The surface this antibody covers is a patch of loops and strands on a PemK/MazF family toxin, from a type II toxin-antitoxin system of Pseudomonadota. One loop presents a methionine, a glutamate, a glutamine and a lysine. Beside it, the strands offer a phenylalanine, a proline and an arginine, so a binder has to suit both greasy and charged neighbours.

Target sequence: MKRGDFVTITMQGDFGKPRPALVIQANHFSESATVTVLPVTSTLVAAPLLRIKLQPEMENGLQKPSQVMIDKIMTVKREKVGPTFGRLDANVLVEVERCLALFLGIAK

Starting antibody Fv: VH: QVQLVQSGAEVKKPGSSVKVSCKASGGTFTKYFIHWVRQAPGQGLEWIGRIFASSDFTNYNQKFKGRATITADKSTSTAYMELSSLRSEDTAVYYCARTHEKKLGLLGYWGQGTLVTVSS VL: QIQLTQSPSSLSASVGDRVTITCSASSSIDNVYWYQQKPGKAPKAWIYYTDNLLSGVPSRFSGSGSGTDYTLTISSLQPEDFATYYCQQSDYISYTFGGGTKVEIK

Backbone model:
Amino acid sequence: MKRGDFVTITMQGDFGKPRPALVIQANHFSESATVTVLPVTSTLVAAPLLRIKLQPEMENGLQKPSQVMIDKIMTVKREKVGPTFGRLDANVLVEVERCLALFLGIAK
Amino acid sequence: QVQLVQSGAEVKKPGSSVKVSCKASGGTFTKYFIHWVRQAPGQGLEWIGRIFASSDFTNYNQKFKGRATITADKSTSTAYMELSSLRSEDTAVYYCARTHEKKLGLLGYWGQGTLVTVSS
Amino acid sequence: QIQLTQSPSSLSASVGDRVTITCSASSSIDNVYWYQQKPGKAPKAWIYYTDNLLSGVPSRFSGSGSGTDYTLTISSLQPEDFATYYCQQSDYISYTFGGGTKVEIK
């Protein structure tokens, strides 16, 4: 798996239903025991800096309009991560990175 | 128009392998997933896996992981599914299918099927 | 892995009958897709996103459902509707089919 890949994750309380997530850790850490991701939701809200809108595309593997959740960064055990099912467009990944840097207070 | 044309019927012995081909036309081969689905005689449909030819990205039904290998040849617009260590219960019609252009969870176009018979 | 259970596995009906086929998921899913298959032929896409008919599908067909329970209904069965119907779902990484419902002439 690589930075910018969409993977499934299994969360407690979802009865094992796989949920989409975006891999955001640098590729240097690809062998880590954990994987840091941004969750993806189909529950769309108006939050321009906290939600990046995505339309379904063959390459990203999403099946309905979705949002990357900038403010919900999480780290999960590798065993909770399913296979890669798609990849984010490189230009949109730059936008995600900028929003994440703003959210974390790294960029001003 | 989108067409998927599959290789002809095959008869195989237990323990051998089979490789079925699926040639796509009428669309851009590298823009869409090609799926493989099988149907044993008198039985339902069973998903085997899929490939995205531009990146060779694959997903498999866990039941077939380790036995099924799905590949693509972009130069001939052809996908392949190879099933190894064949058993009599692998006797089935094997279909290839392509995703719909806009309804991305839908298998919109299907090949004619390839009968694979595994018998001693 | 999500399992789909179709019910009934087969049914006998007469032309003009109302037919209802169910598809139950082992856990909540967002949508189902339906396929029609006639003997000796590949499946055809029939209904997408639970309740949307593909082009050329007669209006006597309808789909409904949410969560774990989904249905395909034929309001007035016609001779060309005798076939096997499959539901299908996708969870991003795998595709699952129901066991099928064979609709036979009575």

What follows is a ranked series of mutants, each compared with the parent sequence, meaning the best design up to that point. All structures and binding effects are computed predictions, and experiments could tell a different story. Numbering runs sequentially along each chain. Antibody residues are labelled VH or VL, and all others belong to the target.

## VH Arg50Tyr

VH Arg50, in CDR-H2, only grazes the target's Phe85. With tyrosine here, the mutant is a much poorer predicted binder and has no reliable bound structure. So light a contact does not explain the drop, and the arginine may matter for its charge or for supporting nearby loops.

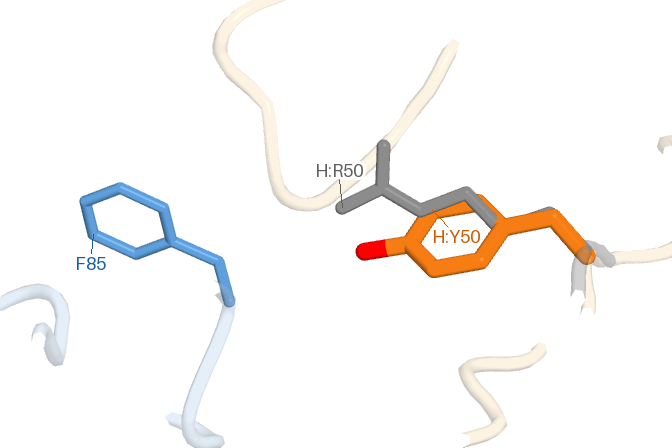
VH Arg50Tyr laid onto the parent's pose near Phe85, with the old side chain gray, the new one orange and the target blue. The close-ups each come from a single predicted structure, whose polar contacts are dashed; only those that persist from model to model count as bonds in the text.

## VL Ile93Leu

In CDR-L3, VL Ile93 nestles against Thr8, Pro83 and Phe85. Swapping it for leucine gives a much poorer predicted binder, whose placement on the target is uncertain. The two side chains are equal in size, which suggests that this spot depends on isoleucine's shape, branched close to the backbone.

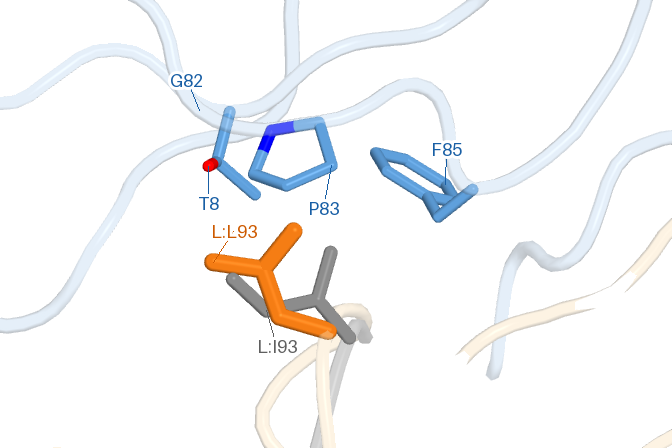
VL Ile93Leu beside the target's Thr8, Gly82, Pro83 and Phe85.

## VH Lys31Leu

Leucine replaces VH Lys31, a CDR-H1 residue that brushes Met58. The result is a poorer predicted binder. Its contacts cannot be read with confidence, but a position on the rim may prefer a charged side chain that is comfortable in water.

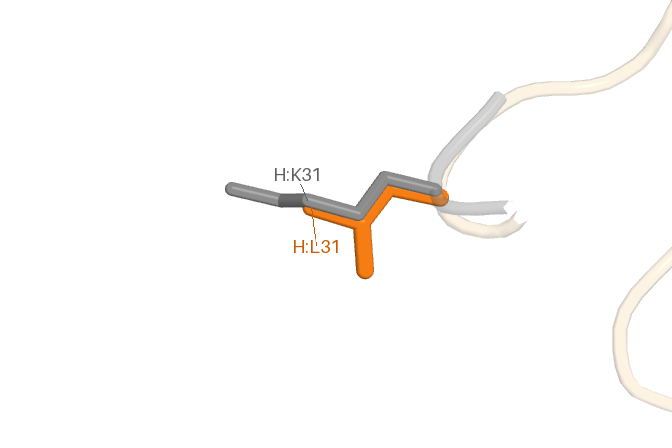
VH Lys31Leu laid onto the parent's pose, with no target residue close enough to draw.

## VH Phe52Tyr

VH Phe52 of CDR-H2 rests on Met58 and Glu59, and tyrosine adds just a hydroxyl to its ring. This mutant is a poorer predicted binder, with no dependable pose. Possibly the hydroxyl lacks room or a hydrogen-bonding partner.

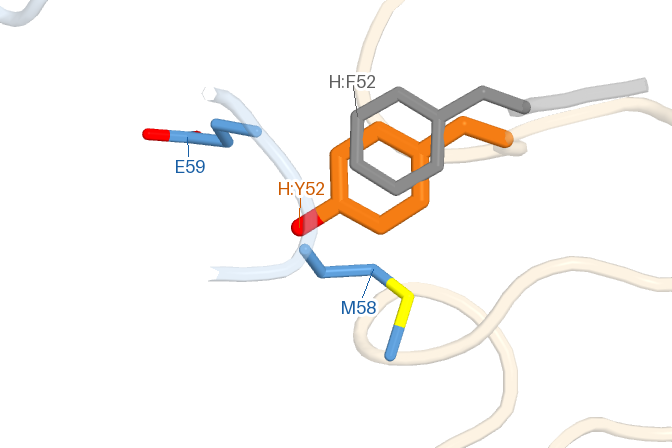
VH Phe52Tyr beside the target's Met58 and Glu59.

## VH Ser54Lys

VH Ser54, also in CDR-H2, makes no lasting contact with the target. Putting lysine there produces a better predicted binder. The longer side chain lies against Glu59 and forms a salt bridge with it. That apparently outweighs two lost contacts, the backbone hydrogen bond from VL Ser28 to Lys17 and the packing of VL Asp91 on Pro18. This mutant becomes the parent sequence.

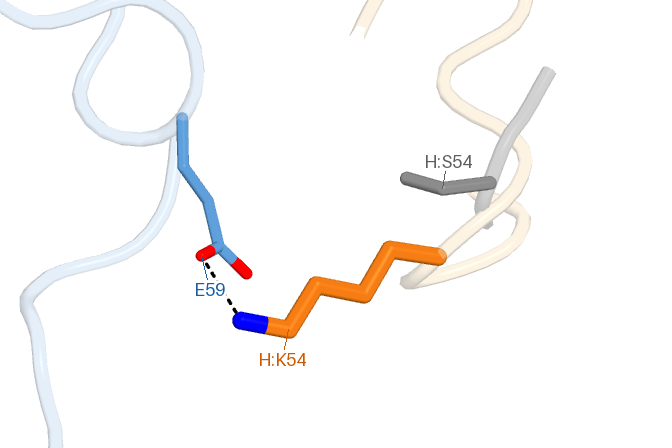
VH Ser54Lys beside the target's Glu59.

## VH Arg50Ile

Here VH Arg50, at the edge of Phe85, becomes a compact, nonpolar isoleucine. The mutant is a far poorer predicted binder and cannot be placed reliably. Neither a ring nor a branched hydrocarbon stands in for arginine, hinting that the position needs more than bulk.

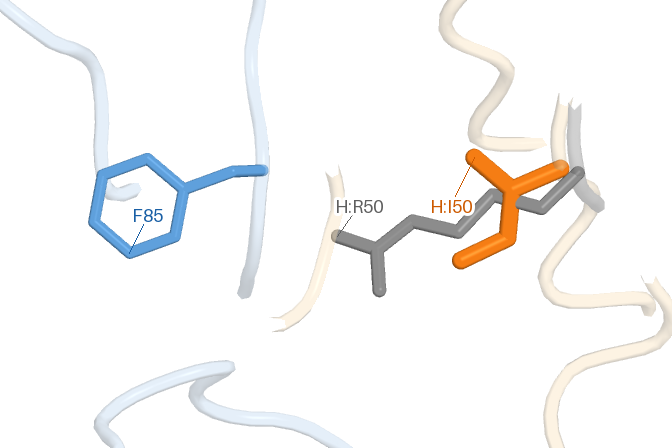
VH Arg50Ile laid onto the parent's pose near the target's Phe85.

## VH Lys54Val

Valine takes the place of VH Lys54, the salt-bridge partner of Glu59. A much poorer predicted binder results, without a trustworthy pose. Valine has neither the reach nor the charge to pair with the glutamate. Serine lacked both too, yet allowed a defined complex, so valine's branching may also strain the loop.

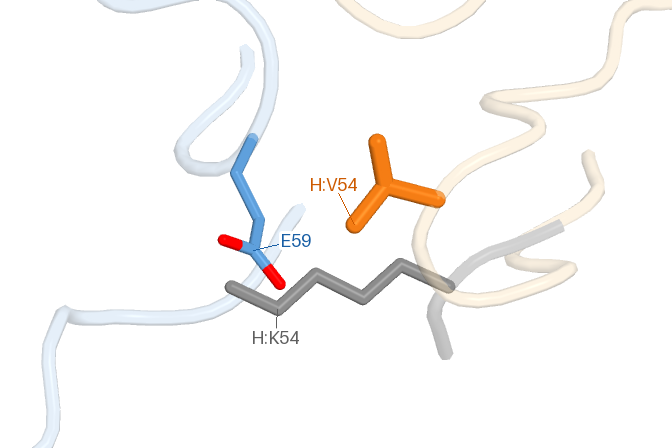
VH Lys54Val beside the target's Glu59.

## VH Asn59Asp

VH Asn59 in CDR-H2 hydrogen-bonds to the backbone of Thr84. Aspartate has nearly the same shape, but it makes the antibody a much poorer predicted binder with no well-defined complex. A likely reason is that the asparagine amide can donate a hydrogen bond to a backbone carbonyl, which a negatively charged aspartate cannot.

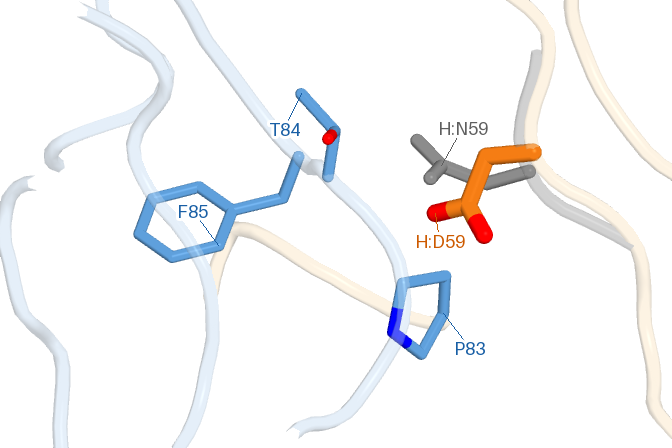
VH Asn59Asp laid onto the parent's pose near the target's Pro83, Thr84 and Phe85.

## VL Ser90Tyr

The small VL Ser90 of CDR-L3 forms a hydrogen bond with Gln63. The tyrosine mutant is a far poorer predicted binder.

It does make new contacts: the tyrosine hydrogen-bonds to the Gly61 backbone, leans on Gln63 and bonds to that residue through its own backbone. Nearby residues gain some packing too. However, VL Ile93 loses Phe85, VH Phe57 loses Gly86, and VH Lys54 no longer lies against Glu59. The large ring seems to shift the interface away from contacts worth more than those it adds.

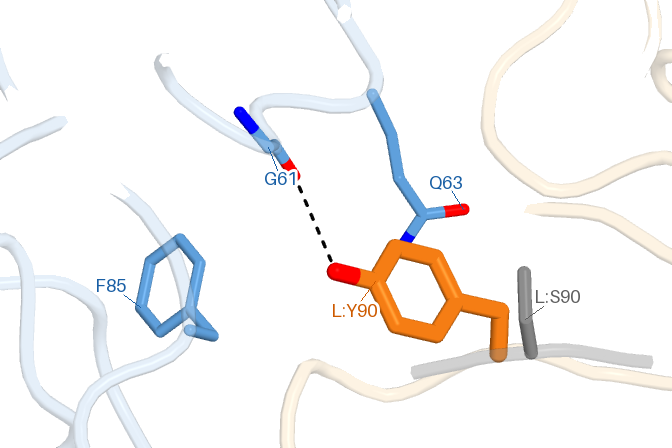
VL Ser90Tyr beside the target's Gly61, Gln63 and Phe85.

## VH Leu104Val

VH Leu104 in CDR-H3 lies across Pro56, Glu57 and Met58. Shortening it to valine yields a poorer predicted binder. Valine keeps Pro56 and Glu57 and picks up Gly61, Leu62 and Gln63, while VL Asp91 regains Pro18. But the valine misses Met58, which may be the contact that counts most here.

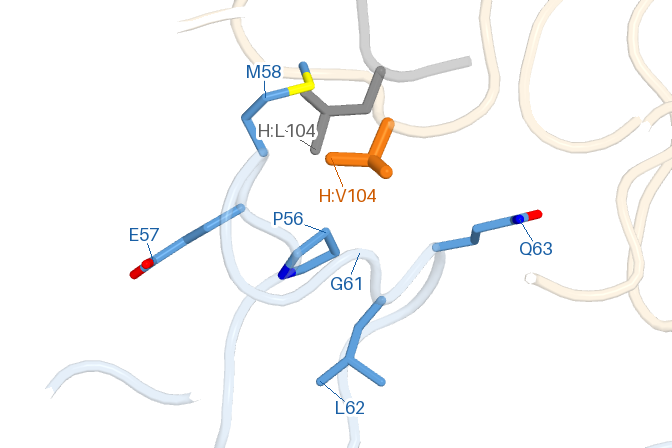
VH Leu104Val beside the target's Pro56, Glu57, Met58, Gly61, Leu62 and Gln63.

## VH Phe33Trp

VH Phe33 of CDR-H1 sits against Met58. Enlarged to tryptophan, it gives a better predicted binder. The new residue keeps that packing, hydrogen-bonds to the Met58 backbone and reaches Phe85, which VH Phe57 gives up. The gain plausibly comes from the indole, whose broad ring and NH can tie the target's loop and strand to one side chain. The mutation is carried forward.

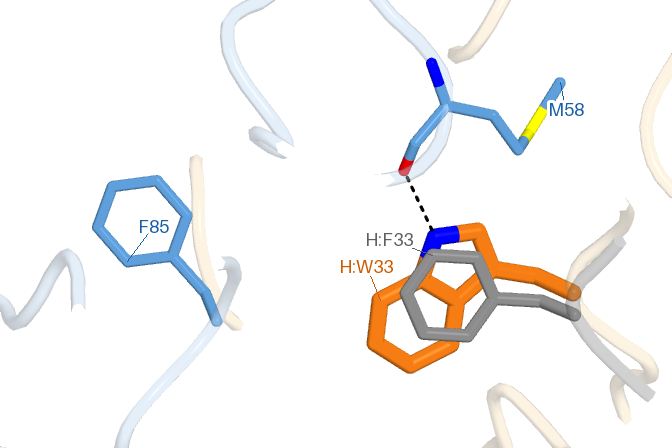
VH Phe33Trp beside the target's Met58 and Phe85.

## VH Ser55His

In CDR-H2, VH Ser55 makes only glancing contact with Glu59 and Arg87. The histidine version is a better predicted binder. Its ring packs against both residues and hydrogen-bonds to each, probably helped by histidine's ability to act as both donor and acceptor. VH Trp33 loses its bond to the Met58 backbone, but the mutation joins the parent sequence.

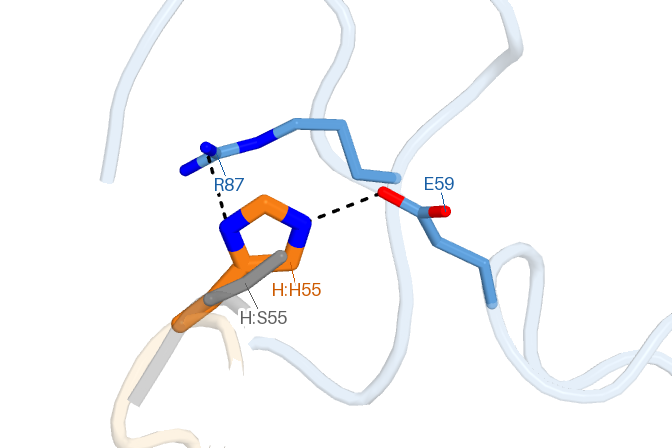
VH Ser55His beside the target's Glu59 and Arg87.

## VH Lys103Tyr

VH Lys103 in CDR-H3 has no consistent partner on the target. Changing it to tyrosine makes a better predicted binder, and the change is kept.

The tyrosine itself only skims Met58. Around it, VH Trp33 recovers its hydrogen bond to the Met58 backbone, and VH Leu104 trades Pro56 and Glu57 for Gly61 and Gln63 while holding on to Met58. The benefit may be indirect, arising from how the loop settles.

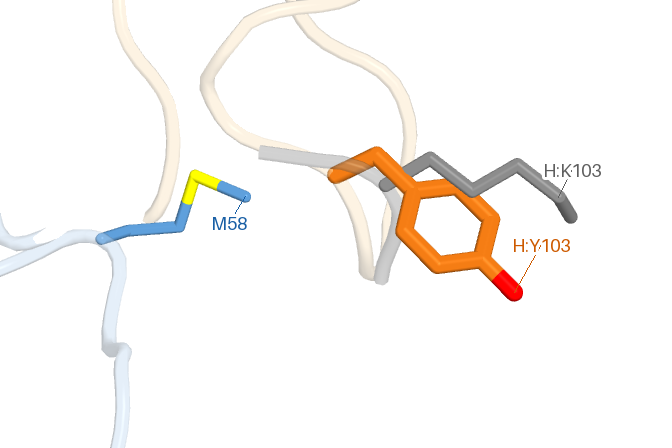
VH Lys103Tyr near the target's Met58.

## VH Thr99Asn

Asparagine replaces VH Thr99, a CDR-H3 residue in contact with Met58. The mutant is neither a better nor a poorer predicted binder, so threonine stays. Asparagine still touches Met58, and VH Leu104 moves from Gly61 back to Pro56 and Glu57. That may offset the loss of the VH Trp33 hydrogen bond and of VH Phe52's contact with Met58.

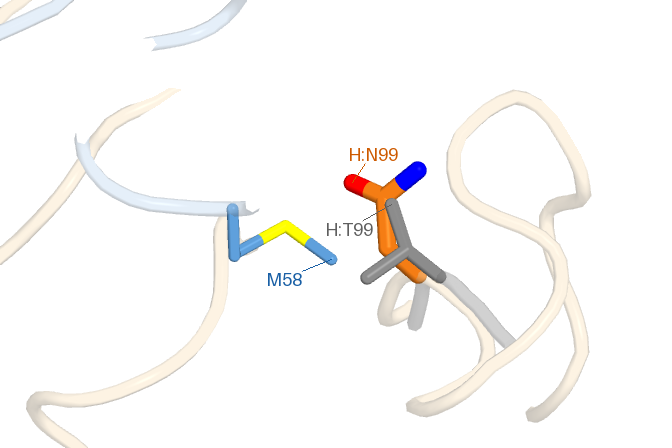
VH Thr99Asn beside the target's Met58.

## VL Tyr33Ser

VL Tyr33 in CDR-L1 just reaches Gln63. Trimming it to serine leaves predicted binding about the same. Serine makes no stable contact, suggesting that the ring contributes little to the interface. The parent sequence is unchanged.

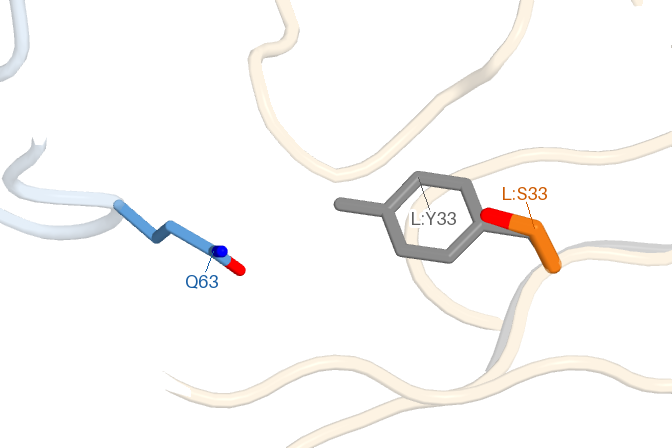
VL Tyr33Ser near the target's Gln63.

## VH Arg50His

VH Arg50, still only in faint contact with Phe85, now becomes histidine. This is a poorer predicted binder than the parent sequence. Histidine finds no steady partner, and VH Asn59 loses its hydrogen bond to the Thr84 backbone. Arginine may therefore help position its neighbours, a role that would also fit the tyrosine and isoleucine results.

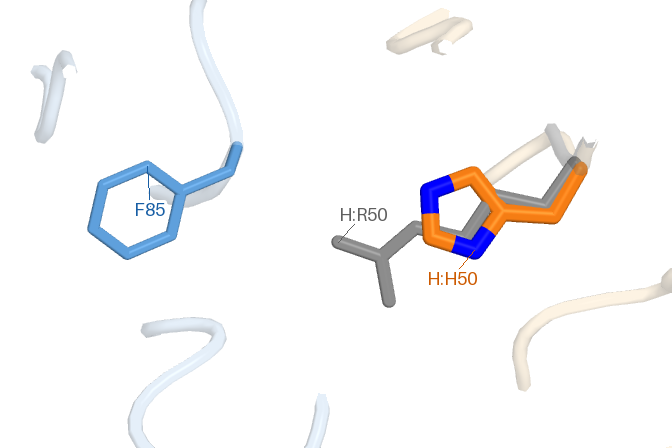
VH Arg50His near the target's Phe85.

## VL Tyr49Trp

VL Tyr49 of CDR-L2 sits at the fringe of Gln63. With tryptophan, the antibody is a comparable predicted binder, and tyrosine is retained. The larger ring touches Gln63 just as lightly, so its extra surface seems to go unused.

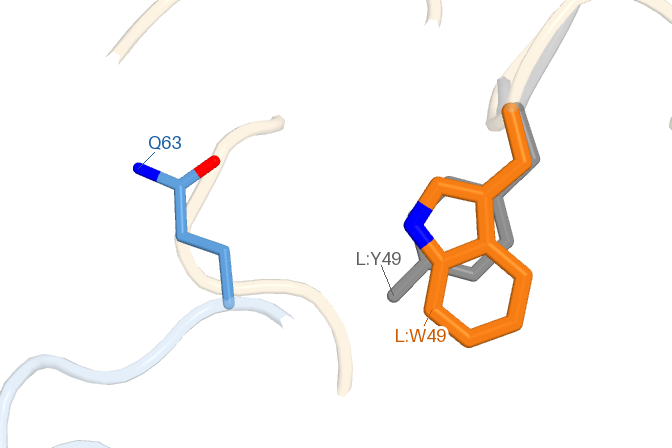
VL Tyr49Trp near the target's Gln63.

## VH Glu101Asp

VH Glu101 in CDR-H3 has a marginal contact with Met58, and aspartate shortens it by one carbon. Predicted binding is essentially unchanged, and the mutation is not kept. The charge and the faint contact both persist, which probably explains the indifference.

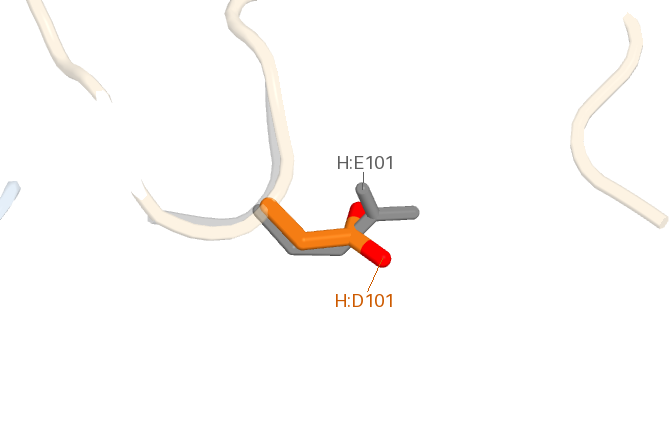
VH Glu101Asp, with no target residue close enough to draw.

## The best design

The top-ranked sequence carries VH Phe33Trp, VH Ser54Lys, VH Ser55His and VH Lys103Tyr, with VL unchanged. It is a far better predicted binder than the start, and its interface is modelled with confidence.

Final antibody Fv: VH: QVQLVQSGAEVKKPGSSVKVSCKASGGTFTKYWIHWVRQAPGQGLEWIGRIFAKHDFTNYNQKFKGRATITADKSTSTAYMELSSLRSEDTAVYYCARTHEKYLGLLGYWGQGTLVTVSS VL: QIQLTQSPSSLSASVGDRVTITCSASSSIDNVYWYQQKPGKAPKAWIYYTDNLLSGVPSRFSGSGSGTDYTLTISSLQPEDFATYYCQQSDYISYTFGGGTKVEIK

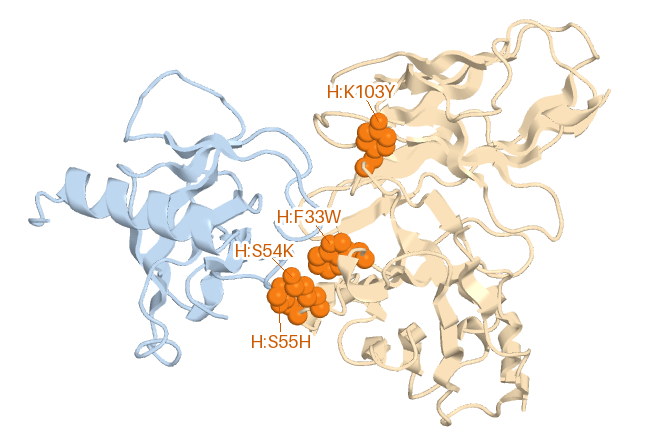
The whole final complex, with the target pale blue, the antibody pale orange and the side chains that differ from the start as orange spheres.

## What this target wants

The predictions favor surrounding Met58 with aromatic and nonpolar side chains. VH Tyr32, VH Phe52 and VH Leu104 pack around it along with VH Thr99, while VH Trp33 bonds to its backbone and extends to Phe85. Tyrosine is preferred to lysine at nearby VH 103. CDR-L3 covers the hydrophobic patch around Phe85, with VL Tyr92 also on Pro20 and Leu62, and VL Ile93 on Thr8 and Pro83.

For the polar residues, the predictions favor partners with matching reach and chemistry: a long, positive VH Lys54 for Glu59, and VH His55 linking Glu59 with Arg87. VH Phe57 lies along Thr84, Gly86 and Arg87, and the neutral amide of VH Asn59 holds the Thr84 backbone. A small VL Ser90 suits Gln63, and VL Asp30 pairs with Lys64.

The changes to avoid, by the same predictions, are bulk at VL 90, negative charge at VH 59, valine at VH 54 or VH 104, and even the mild-looking swaps to leucine at VL 93 and tyrosine at VH 52. Some latitude appears at VH 99, VH 101, VL 33 and VL 49. Light contact alone does not make a position free to change, however: VH Lys31 and especially VH Arg50 hardly touch the target, yet every replacement tried at either is a poorer predicted binder.